# Antibody Fv edits against a KTSC domain protein

The target is a KTSC domain-containing protein from Bacteroidota: MPSTVINKYYYKPELRILTIVYNSGSVYDYLDVPQEVFDEFRAAYSKGIFLNREIKPRFAYHKRS

Starting Fv, with heavy (HC) and light (LC) chains each numbered sequentially: VH: QVQLVQSGAEVKKPGSSVKVSCKASGGSISSFYVSWVRQAPGQGLEWMGWILPSSGRTNYAQKFQGRVIITADESSNTAYMELNSLKSEDTAVYYCAKLELEIDDYEDLTVLFYEDIWGQGTMVTVSS VL: DIVLTQTPLSLPVSLGDQASISCRSSQSLLYGDGNNSLHWYLQKPGQSPKLLIYKASNRASGVPDRFSGSGSGTDFTLKISRVEAEDLGVYFCSQHDYLKPGTFGAGTKLELK

A model of the two together, with the target as the first chain:
């Protein structure tokens, strides 16, 4: 079953914040994500799997209202 | 409901160090930034720095750079602030606070902090 | 560092008075999302500061509606429509940009005449 599909993502290197926008409209900001982790995420064959395995367990997040 | 409880008052001599603890309950300290703010007697509030406990990343006010060390222990759900080379002007109440985070926009990302929940404060007295 | 200048530093009142406190910022606190990063705290005697107003005009949970915040950019105002005894204490404005040091105003002491 495909993960809830990532619609868009944004990364602000100066803030080290990775923003994930899902097709559902949910928005999550992952905090203090290093550039090298973002580069791996961007290059991943499945960004949803990478997010679940490598980002969600390691980084705190802010959920937008 | 997050609550922050700090260690007790301390009396220190000039040149020594102090380490104040800030224990969170009702939530994981790994889920938010922790700010440290002090208030000298009869004076206003002075920001010292913050930590994101999940990563250990810190940011210190320039005035305290080199003297302050802010740390966190996720297993005990506690943040710490250590101030070295104490002087009499370091006599103050030291507060920890949960930084609430507001993020908006995507391309012009705006990240705002404000201290929404404060610890009870820890009096540190530096005298000969 | 962003300097926050509060006026007045002391505000003597009678209970029931309207009170108004100003905070002026050395730089604009209006961000691209339309929000102002200016917050107000009340510190009652012997207590830690407590959040009163966030983002210039939003009352924190449990804050009575007699408190209101206004302003934008560099000029901000906190108003109390009818001062009660529990409102006495020191009011601080603050700002904290993620990329810059957080700063506080010097405080305004609201006290009985």
């Amino acid at each position: 079953m495909p993960s809830t599909v990532i619609n868009k993502y944004y990364y602000k290197p100066e803030l080290r914040i990775l923003t994930i926008v899902y097709n559902s409209g949910s928005v999550y900001d992952y905090l203090d994500v290093p550039q090298e982790v973002f580069d791996e995420f961007r290059a991943a064959y499945s960004k949803g799997i990478f997010l679940n395995r490598e980002i969600k367990p390691r980084f705190a997040y802010h959920k937008r209202s | 409901q997050v609550q922050l409880v700090q260690s007790g008052a301390e009396v220190k001599k000039p040149g020594s160090s102090v380490k104040v603890s800030c224990k969170a309950s009702g939530g994981s300290i790994s889920s938010f930034y922790v700010s440290w703010v002090r208030q000298a007697p009869g004076q206003g509030l002075e920001w010292m720095g913050w930590i994101l406990p999940s990563s250990g990343r810190t940011n210190y006010a320039q005035k305290f750079q080199g003297r302050v060390i802010i740390t966190a222990d996720e297993s005990s759900n506690t943040a710490y602030m250590e101030l070295n080379s104490l002087k009499s002007e370091d006599t103050a109440v030291y507060y920890c606070a949960k930084l609430e985070l507001e993020i908006d926009d995507y391309e012009d990302l705006t990240v705002l902090f404000y201290e929404d929940i404060w610890g009870q404060g820890t009096m540190v007295t530096v005298s000969s | 560092d962003i300097v926050l200048t509060q006026t007045p530093l002391s505000l003597p009142v009678s209970l029931g008075d309207q009170a108004s406190i100003s905070c002026r910022s050395s730089q604009s606190l209006l961000y691209g999302d339309g929000n102002n990063s200016l917050h107000w705290y009340l510190q009652k005697p012997g207590q830690s500061p407590k959040l009163l107003i966030y983002k210039a005009s939003n009352r924190a949970s449990g804050v009575p509606d007699r408190f209101s915040g206004s302003g934008s950019g560099t000029d901000f105002t906190l108003k109390i429509s009818r001062v009660e005894a529990e409102d006495l204490g020191v009011y601080f404005c603050s700002q904290h940009d993620y990329l810059k040091p957080g700063t506080f105003g010097a405080g305004t002491k609201l006290e009985l005449k």

All structures and effects on binding here are computed, not measured, and reflect how a structure prediction model judges the interface.

## The CDR-H2 edge and the CDR-H3 loop

The first trial combines HC S55→N, E107→D and V111→T, and predicted affinity falls sharply. In the starting design, HC S55 hydrogen bonds to target D32, HC E107 grazes target Y10, and HC V111 rests against target I17. The variant cannot be placed reliably, so its contacts are unknown and no single edit can be blamed.

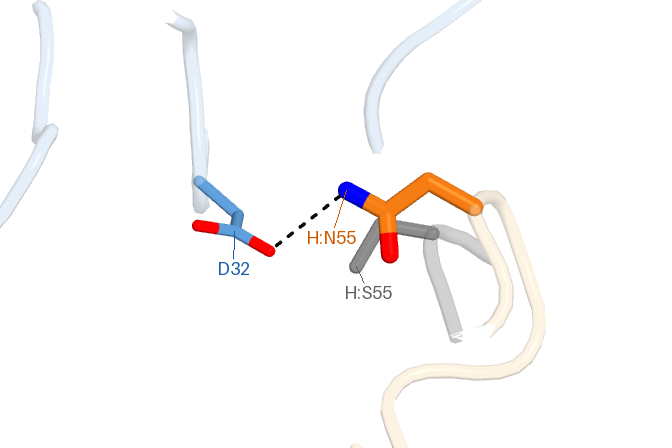
HC S55→N beside target D32, with the old side chain in gray, the new one in orange and the target in blue. Here and below, any dashes link polar atoms that lie close in one sampled model; the text goes by what most predictions agree on, which may be fewer bonds.

With HC V111→I alone, predicted binding is improved. Valine reaches only target I17, while isoleucine also meets target L15. The extra carbon probably fills out this hydrophobic patch, enough to outweigh the loss of a hydrogen bond from LC Y98 to the target L15 backbone. This variant becomes the working design.

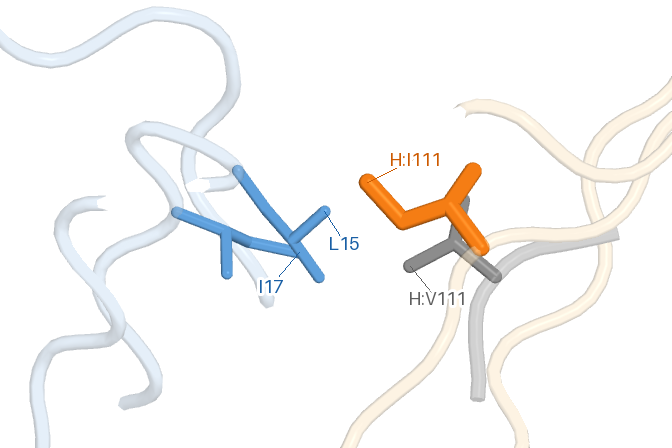
HC V111→I with target L15 and I17.

Next comes HC D104→Y, and predicted affinity rises substantially. The aspartate has no steady partner and the tyrosine only brushes target R64, so direct contact explains little. The neighbors do change: HC D105 gives up target Y10 and trades its contact with target R64 for a hydrogen bond from its own backbone, while HC Y106 gains contact with target Y10 and T19. The benefit may come from a better-seated loop. The edit is carried forward.

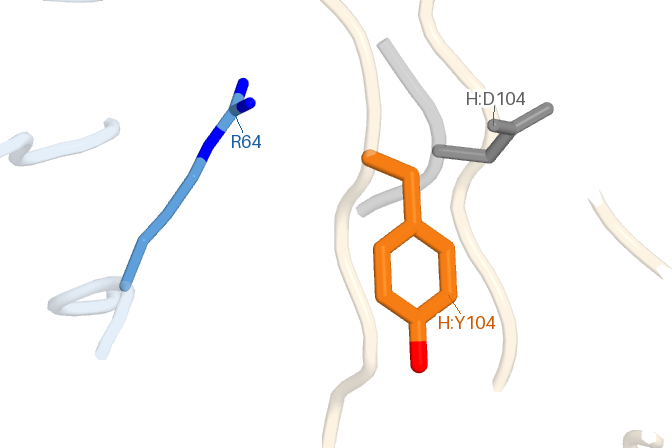
HC D104→Y near target R64.

HC L109→I is predicted to be harmless, with no clear gain. Isoleucine keeps leucine's contacts with target K12 and I17 but lets go of target L15, and HC Y106 picks up target R64. Touching target L15 from this position seems dispensable. The working design keeps leucine.

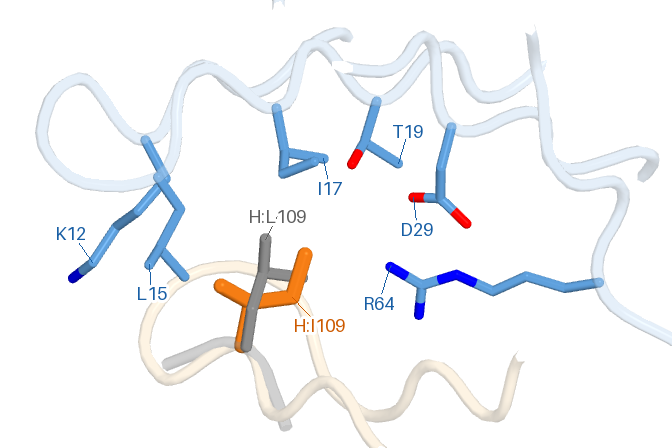
HC L109→I among target K12, L15, I17, T19, D29 and R64.

## Around target L31 and H62

A trial of HC S54→D, L101→I and Y104→W ranks far worse. In the working design, HC L101 lies against target L31 and H62, while HC S54 and Y104 sit at the fringe, near target A60 and R64 respectively. Branching closer to the backbone could spoil the fit at HC 101, but the model finds no dependable binding mode, and either of the other edits could be responsible.

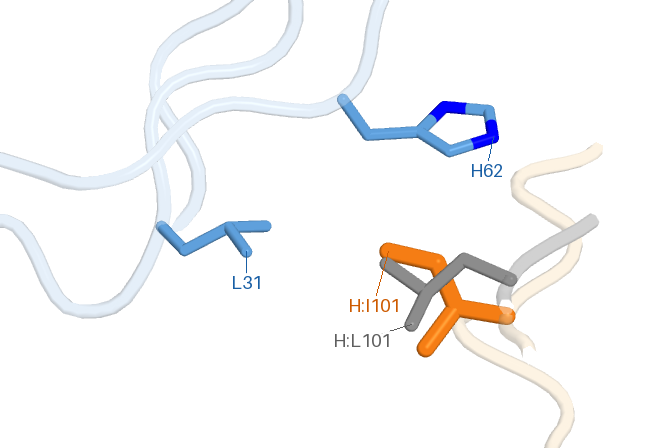
HC L101→I with target L31 and H62.

Together, HC L52→F, L101→Q and I103→K are predicted to be very harmful. Both leucines normally contact target L31, with HC L101 also reaching target H62, and HC I103 meets target D29 and H62. The edits bring bulk, polarity and charge into a cluster of aliphatic side chains. Any of these could disrupt it, and the variant's placement is too uncertain to say which. Neither set of edits is kept.

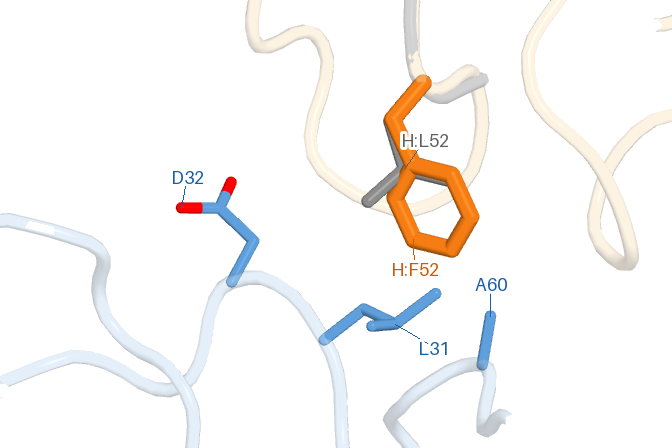
HC L52→F, overlaid on the earlier design's pose, with target L31, D32 and A60.

## CDR-H3 across target Y10, K12 and R64

For HC D105→P, predicted binding is greatly reduced. The backbone hydrogen bond to target R64 disappears, and proline finds no lasting contact. HC Y106 also leaves target T19 and V21, and HC E107 leaves target Y10. Proline restricts the backbone and probably reshapes this stretch. New contacts from HC R57 to target R16 and from the HC L101 backbone to target H62 do not compensate, so aspartate stays.

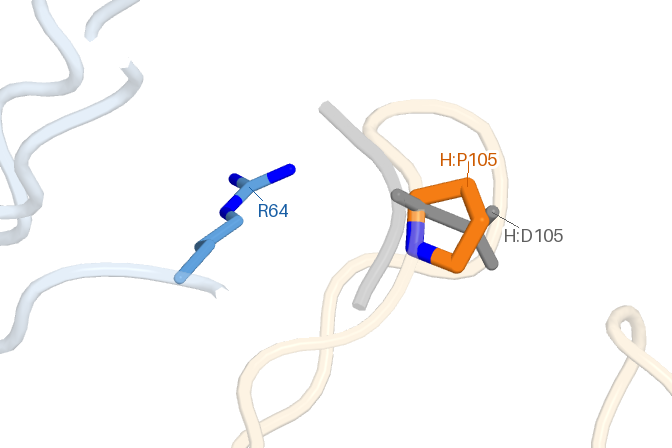
HC D105→P near target R64.

HC Y106→I ranks worse. The tyrosine spans target Y10, T19 and V21 on the strand surface, whereas isoleucine holds only target Y10. The smaller side chain apparently covers too little of that surface in this version of the loop, and the working design retains tyrosine.

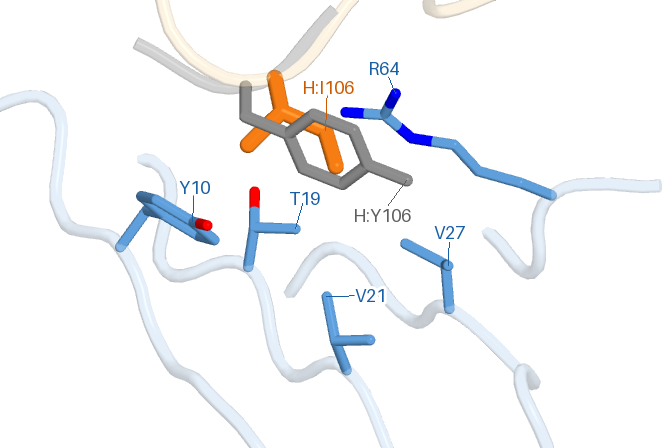
HC Y106→I with target Y10, T19, V21, V27 and R64.

Predicted affinity falls steeply with HC D105→E. In place of the backbone hydrogen bond, the longer glutamate forms a salt bridge with target R64 and leans on target Y10. That looks attractive until you check HC Y106, which loses target Y10, T19 and V21. An exposed salt bridge seems a poor exchange for that packing, and the edit is dropped.

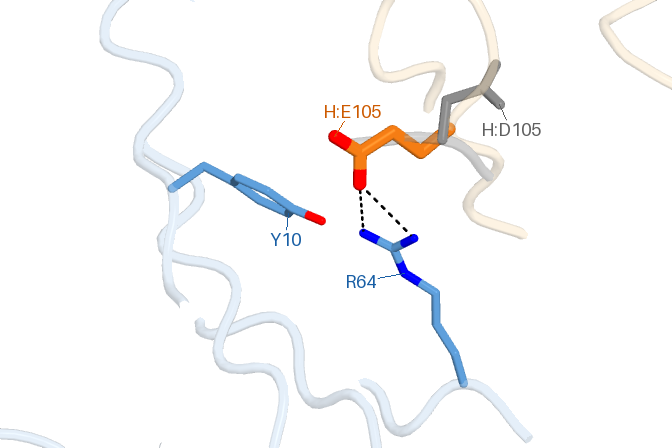
HC D105→E with target Y10 and R64.

The trial of HC Y106→R also ranks far worse. Arginine makes no consistent contact, plausibly because its charged tip suits the largely nonpolar patch at target Y10, T19 and V21 poorly. HC D105 loses its backbone hydrogen bond and HC E107 loses target Y10. Salt bridges appear from HC D105 to target R64 and from HC D108 to target K12, but again they fail to rescue the variant, which is set aside.

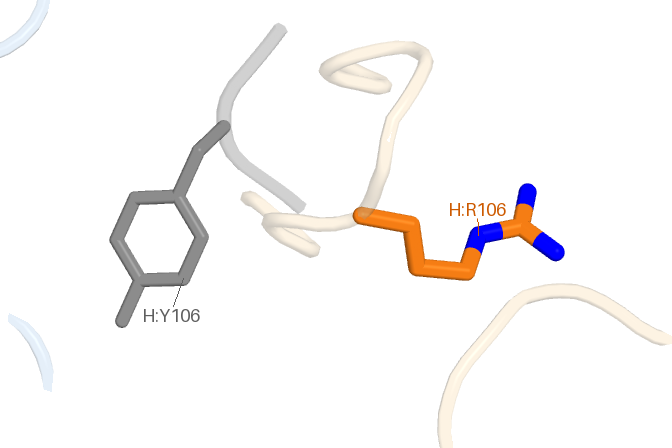
HC Y106→R, with the old binder superimposed on the new pose.

## CDR-H2 beside target R16 and D32

Combining HC S54→T, R57→Y and I103→V is predicted to be strongly harmful. In the working design, HC R57 forms a salt bridge with target D32 and a hydrogen bond to the target L15 backbone, despite the like charge of target R16 nearby. Tyrosine cannot form that bridge. Valine also shortens the side chain facing target D29 and H62, and threonine adds bulk near target A60. With no trustworthy pose, these effects cannot be separated, and the working design stands.

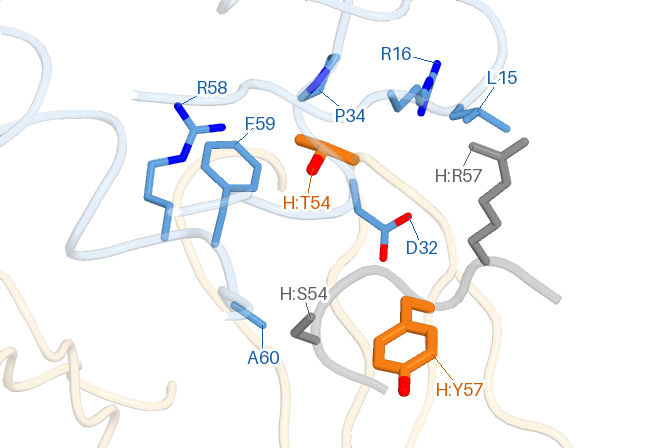
HC R57→Y and S54→T with target L15, R16, D32, P34, R58, F59 and A60.

## The CDR-H3 turn at target K12

When HC Y106→I, L109→P and E115→M are made together, predicted affinity rises. HC I106 contacts target Y10 and V27, giving up target T19 and V21. HC P109 releases target L15 and I17 but stays against target K12 and hydrogen bonds to it through the backbone, as HC E107 loses its own such bond. HC D108 gains a salt bridge to target K12, and HC I103 now reaches target I17. HC 115 stays clear of the target with either residue.

Since HC Y106→I ranks worse alone, its effect seems to depend on its company. Proline may set a loop shape that suits isoleucine, but no variant isolates it or the methionine. All three edits enter the working design.

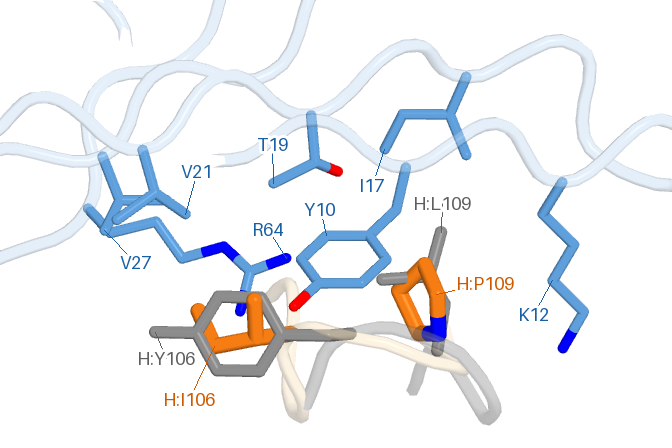
HC Y106→I and L109→P with target Y10, K12, I17, T19, V21, V27 and R64.

HC E107→K and P109→L, along with LC L99→T, leave predicted binding much reduced. HC K107 keeps target Y10 and takes over the backbone hydrogen bond to target K12. The restored leucine regains target L15 and I17, and the HC L101 backbone bonds to target H62. However, HC I103 loses target I17, and both HC I111 and LC T99 lose target L15. Thinner hydrophobic coverage is a plausible cause, though it cannot be pinned on one edit. None is adopted.

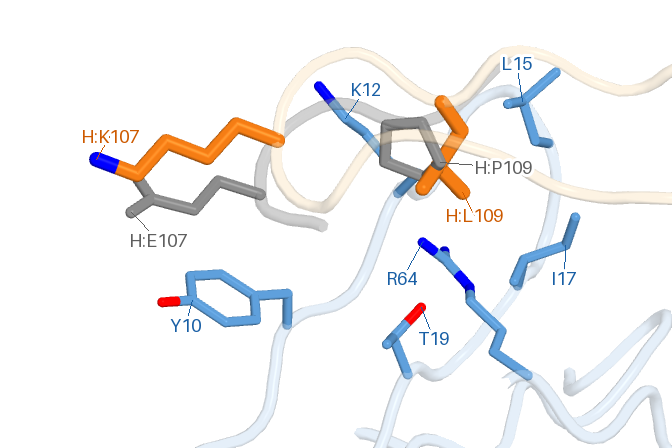
HC P109→L and E107→K with target Y10, K12, L15, I17, T19 and R64.

## The site between target I17 and H62

HC I103→T ranks far worse. Isoleucine nestles among target I17, D29, H62 and R64. Threonine hydrogen bonds to target D29, H62 and R64, but packs only against H62, and HC I106 slips off target V27. Although polar residues line this site, it appears to favor nonpolar filling, perhaps because the new hydrogen bonds merely replace ones made with water.

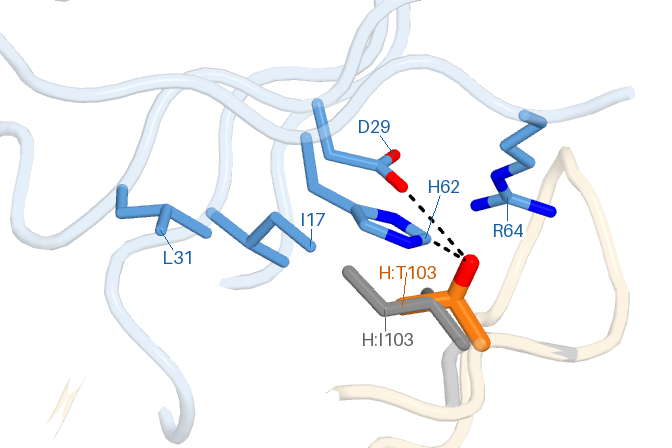
HC I103→T among target I17, D29, L31, H62 and R64.

Predicted affinity also falls heavily with HC I103→Y, for which the model cannot settle on a complex. The ring may be too large for the space isoleucine occupies. Taken with threonine, this suggests that both size and nonpolar character matter here, and the working design keeps isoleucine.

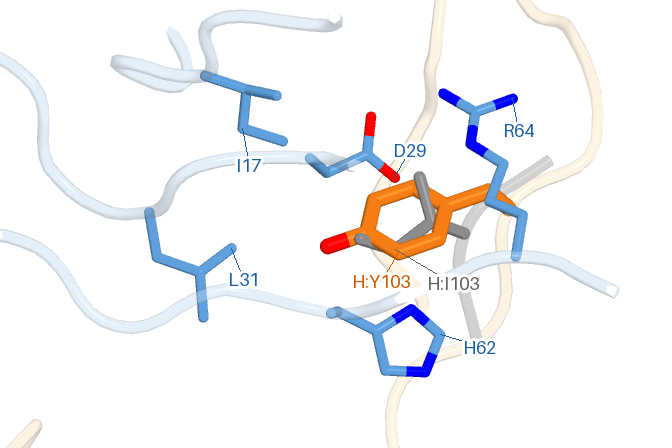
HC I103→Y among target I17, D29, L31, H62 and R64.

## Around target L15 and L31

The combination of HC L52→E, HC D108→E and LC Y98→N is predicted to be severely harmful. It puts a charge where leucine meets target L31, lengthens the salt-bridge partner of target K12, and removes an aromatic ring from target L15. Each is a possible liability, but no credible pose emerges to distinguish them. The edits are discarded.

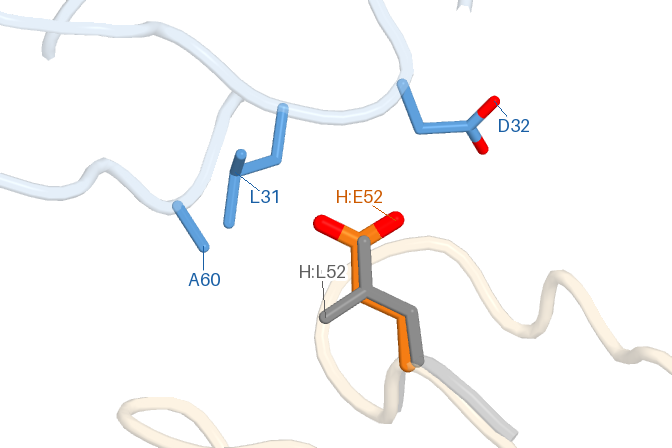
HC L52→E, overlaid on the earlier design's pose, with target L31, D32 and A60.

After HC T110→V, predicted binding is essentially unchanged. These similarly shaped residues both just skim target L15, so exchanging a hydroxyl for a methyl probably matters little. Threonine stays.

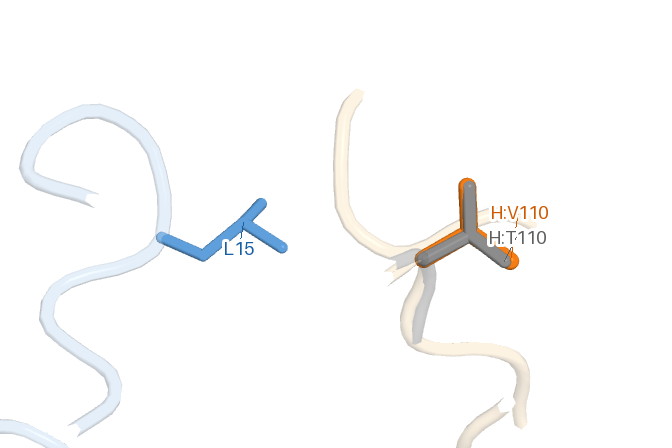
HC T110→V beside target L15.

## What this target wants from a binder

The best design overall carries HC D104→Y, Y106→I, L109→P, V111→I and E115→M, and ranks far better than the start, with a confidently predicted interface: VH: QVQLVQSGAEVKKPGSSVKVSCKASGGSISSFYVSWVRQAPGQGLEWMGWILPSSGRTNYAQKFQGRVIITADESSNTAYMELNSLKSEDTAVYYCAKLELEIYDIEDPTILFYMDIWGQGTMVTVSS VL: DIVLTQTPLSLPVSLGDQASISCRSSQSLLYGDGNNSLHWYLQKPGQSPKLLIYKASNRASGVPDRFSGSGSGTDFTLKISRVEAEDLGVYFCSQHDYLKPGTFGAGTKLELK

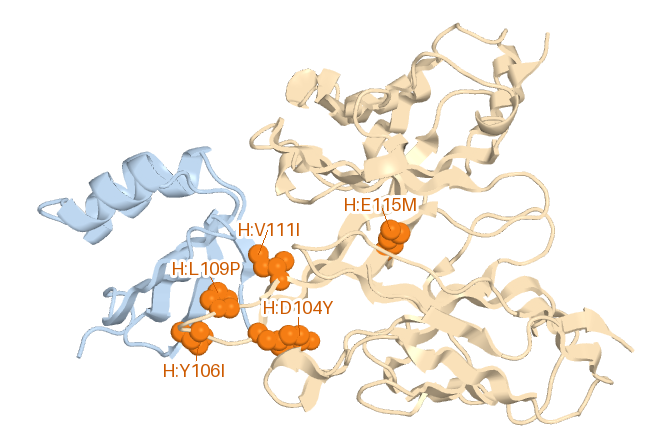
The whole final complex, with the target in pale blue, the binder in pale orange and side chains that differ from the start as orange spheres.

The predictions favor nonpolar coverage of the target's strand surface, mostly by CDR-H3. The clearest preferences are isoleucine at HC 103, among target I17, D29, H62 and R64, and isoleucine at HC 111, against target L15 and I17. HC 106 favors a hydrophobic side chain on target Y10: tyrosine in the earlier loop, or isoleucine when accompanied by HC P109 and M115. Tyrosine at HC 104 seems to help indirectly, and aspartate at HC 105 preserves a backbone hydrogen bond to target R64.

The modelled interface also uses HC L52 and L101 on target L31, LC Y98 and L99 on target L15, HC S55 and R57 at target D32, HC E107 on target Y10, and HC D108 and P109 at target K12. Their individual importance is less certain, because the preference for each rests on trials with several edits.

The predictions argue against threonine or tyrosine at HC 103, proline or glutamate at HC 105, and arginine at HC 106. More broadly, they disfavor gaining a salt bridge or hydrogen bond at the expense of the loop's nonpolar packing.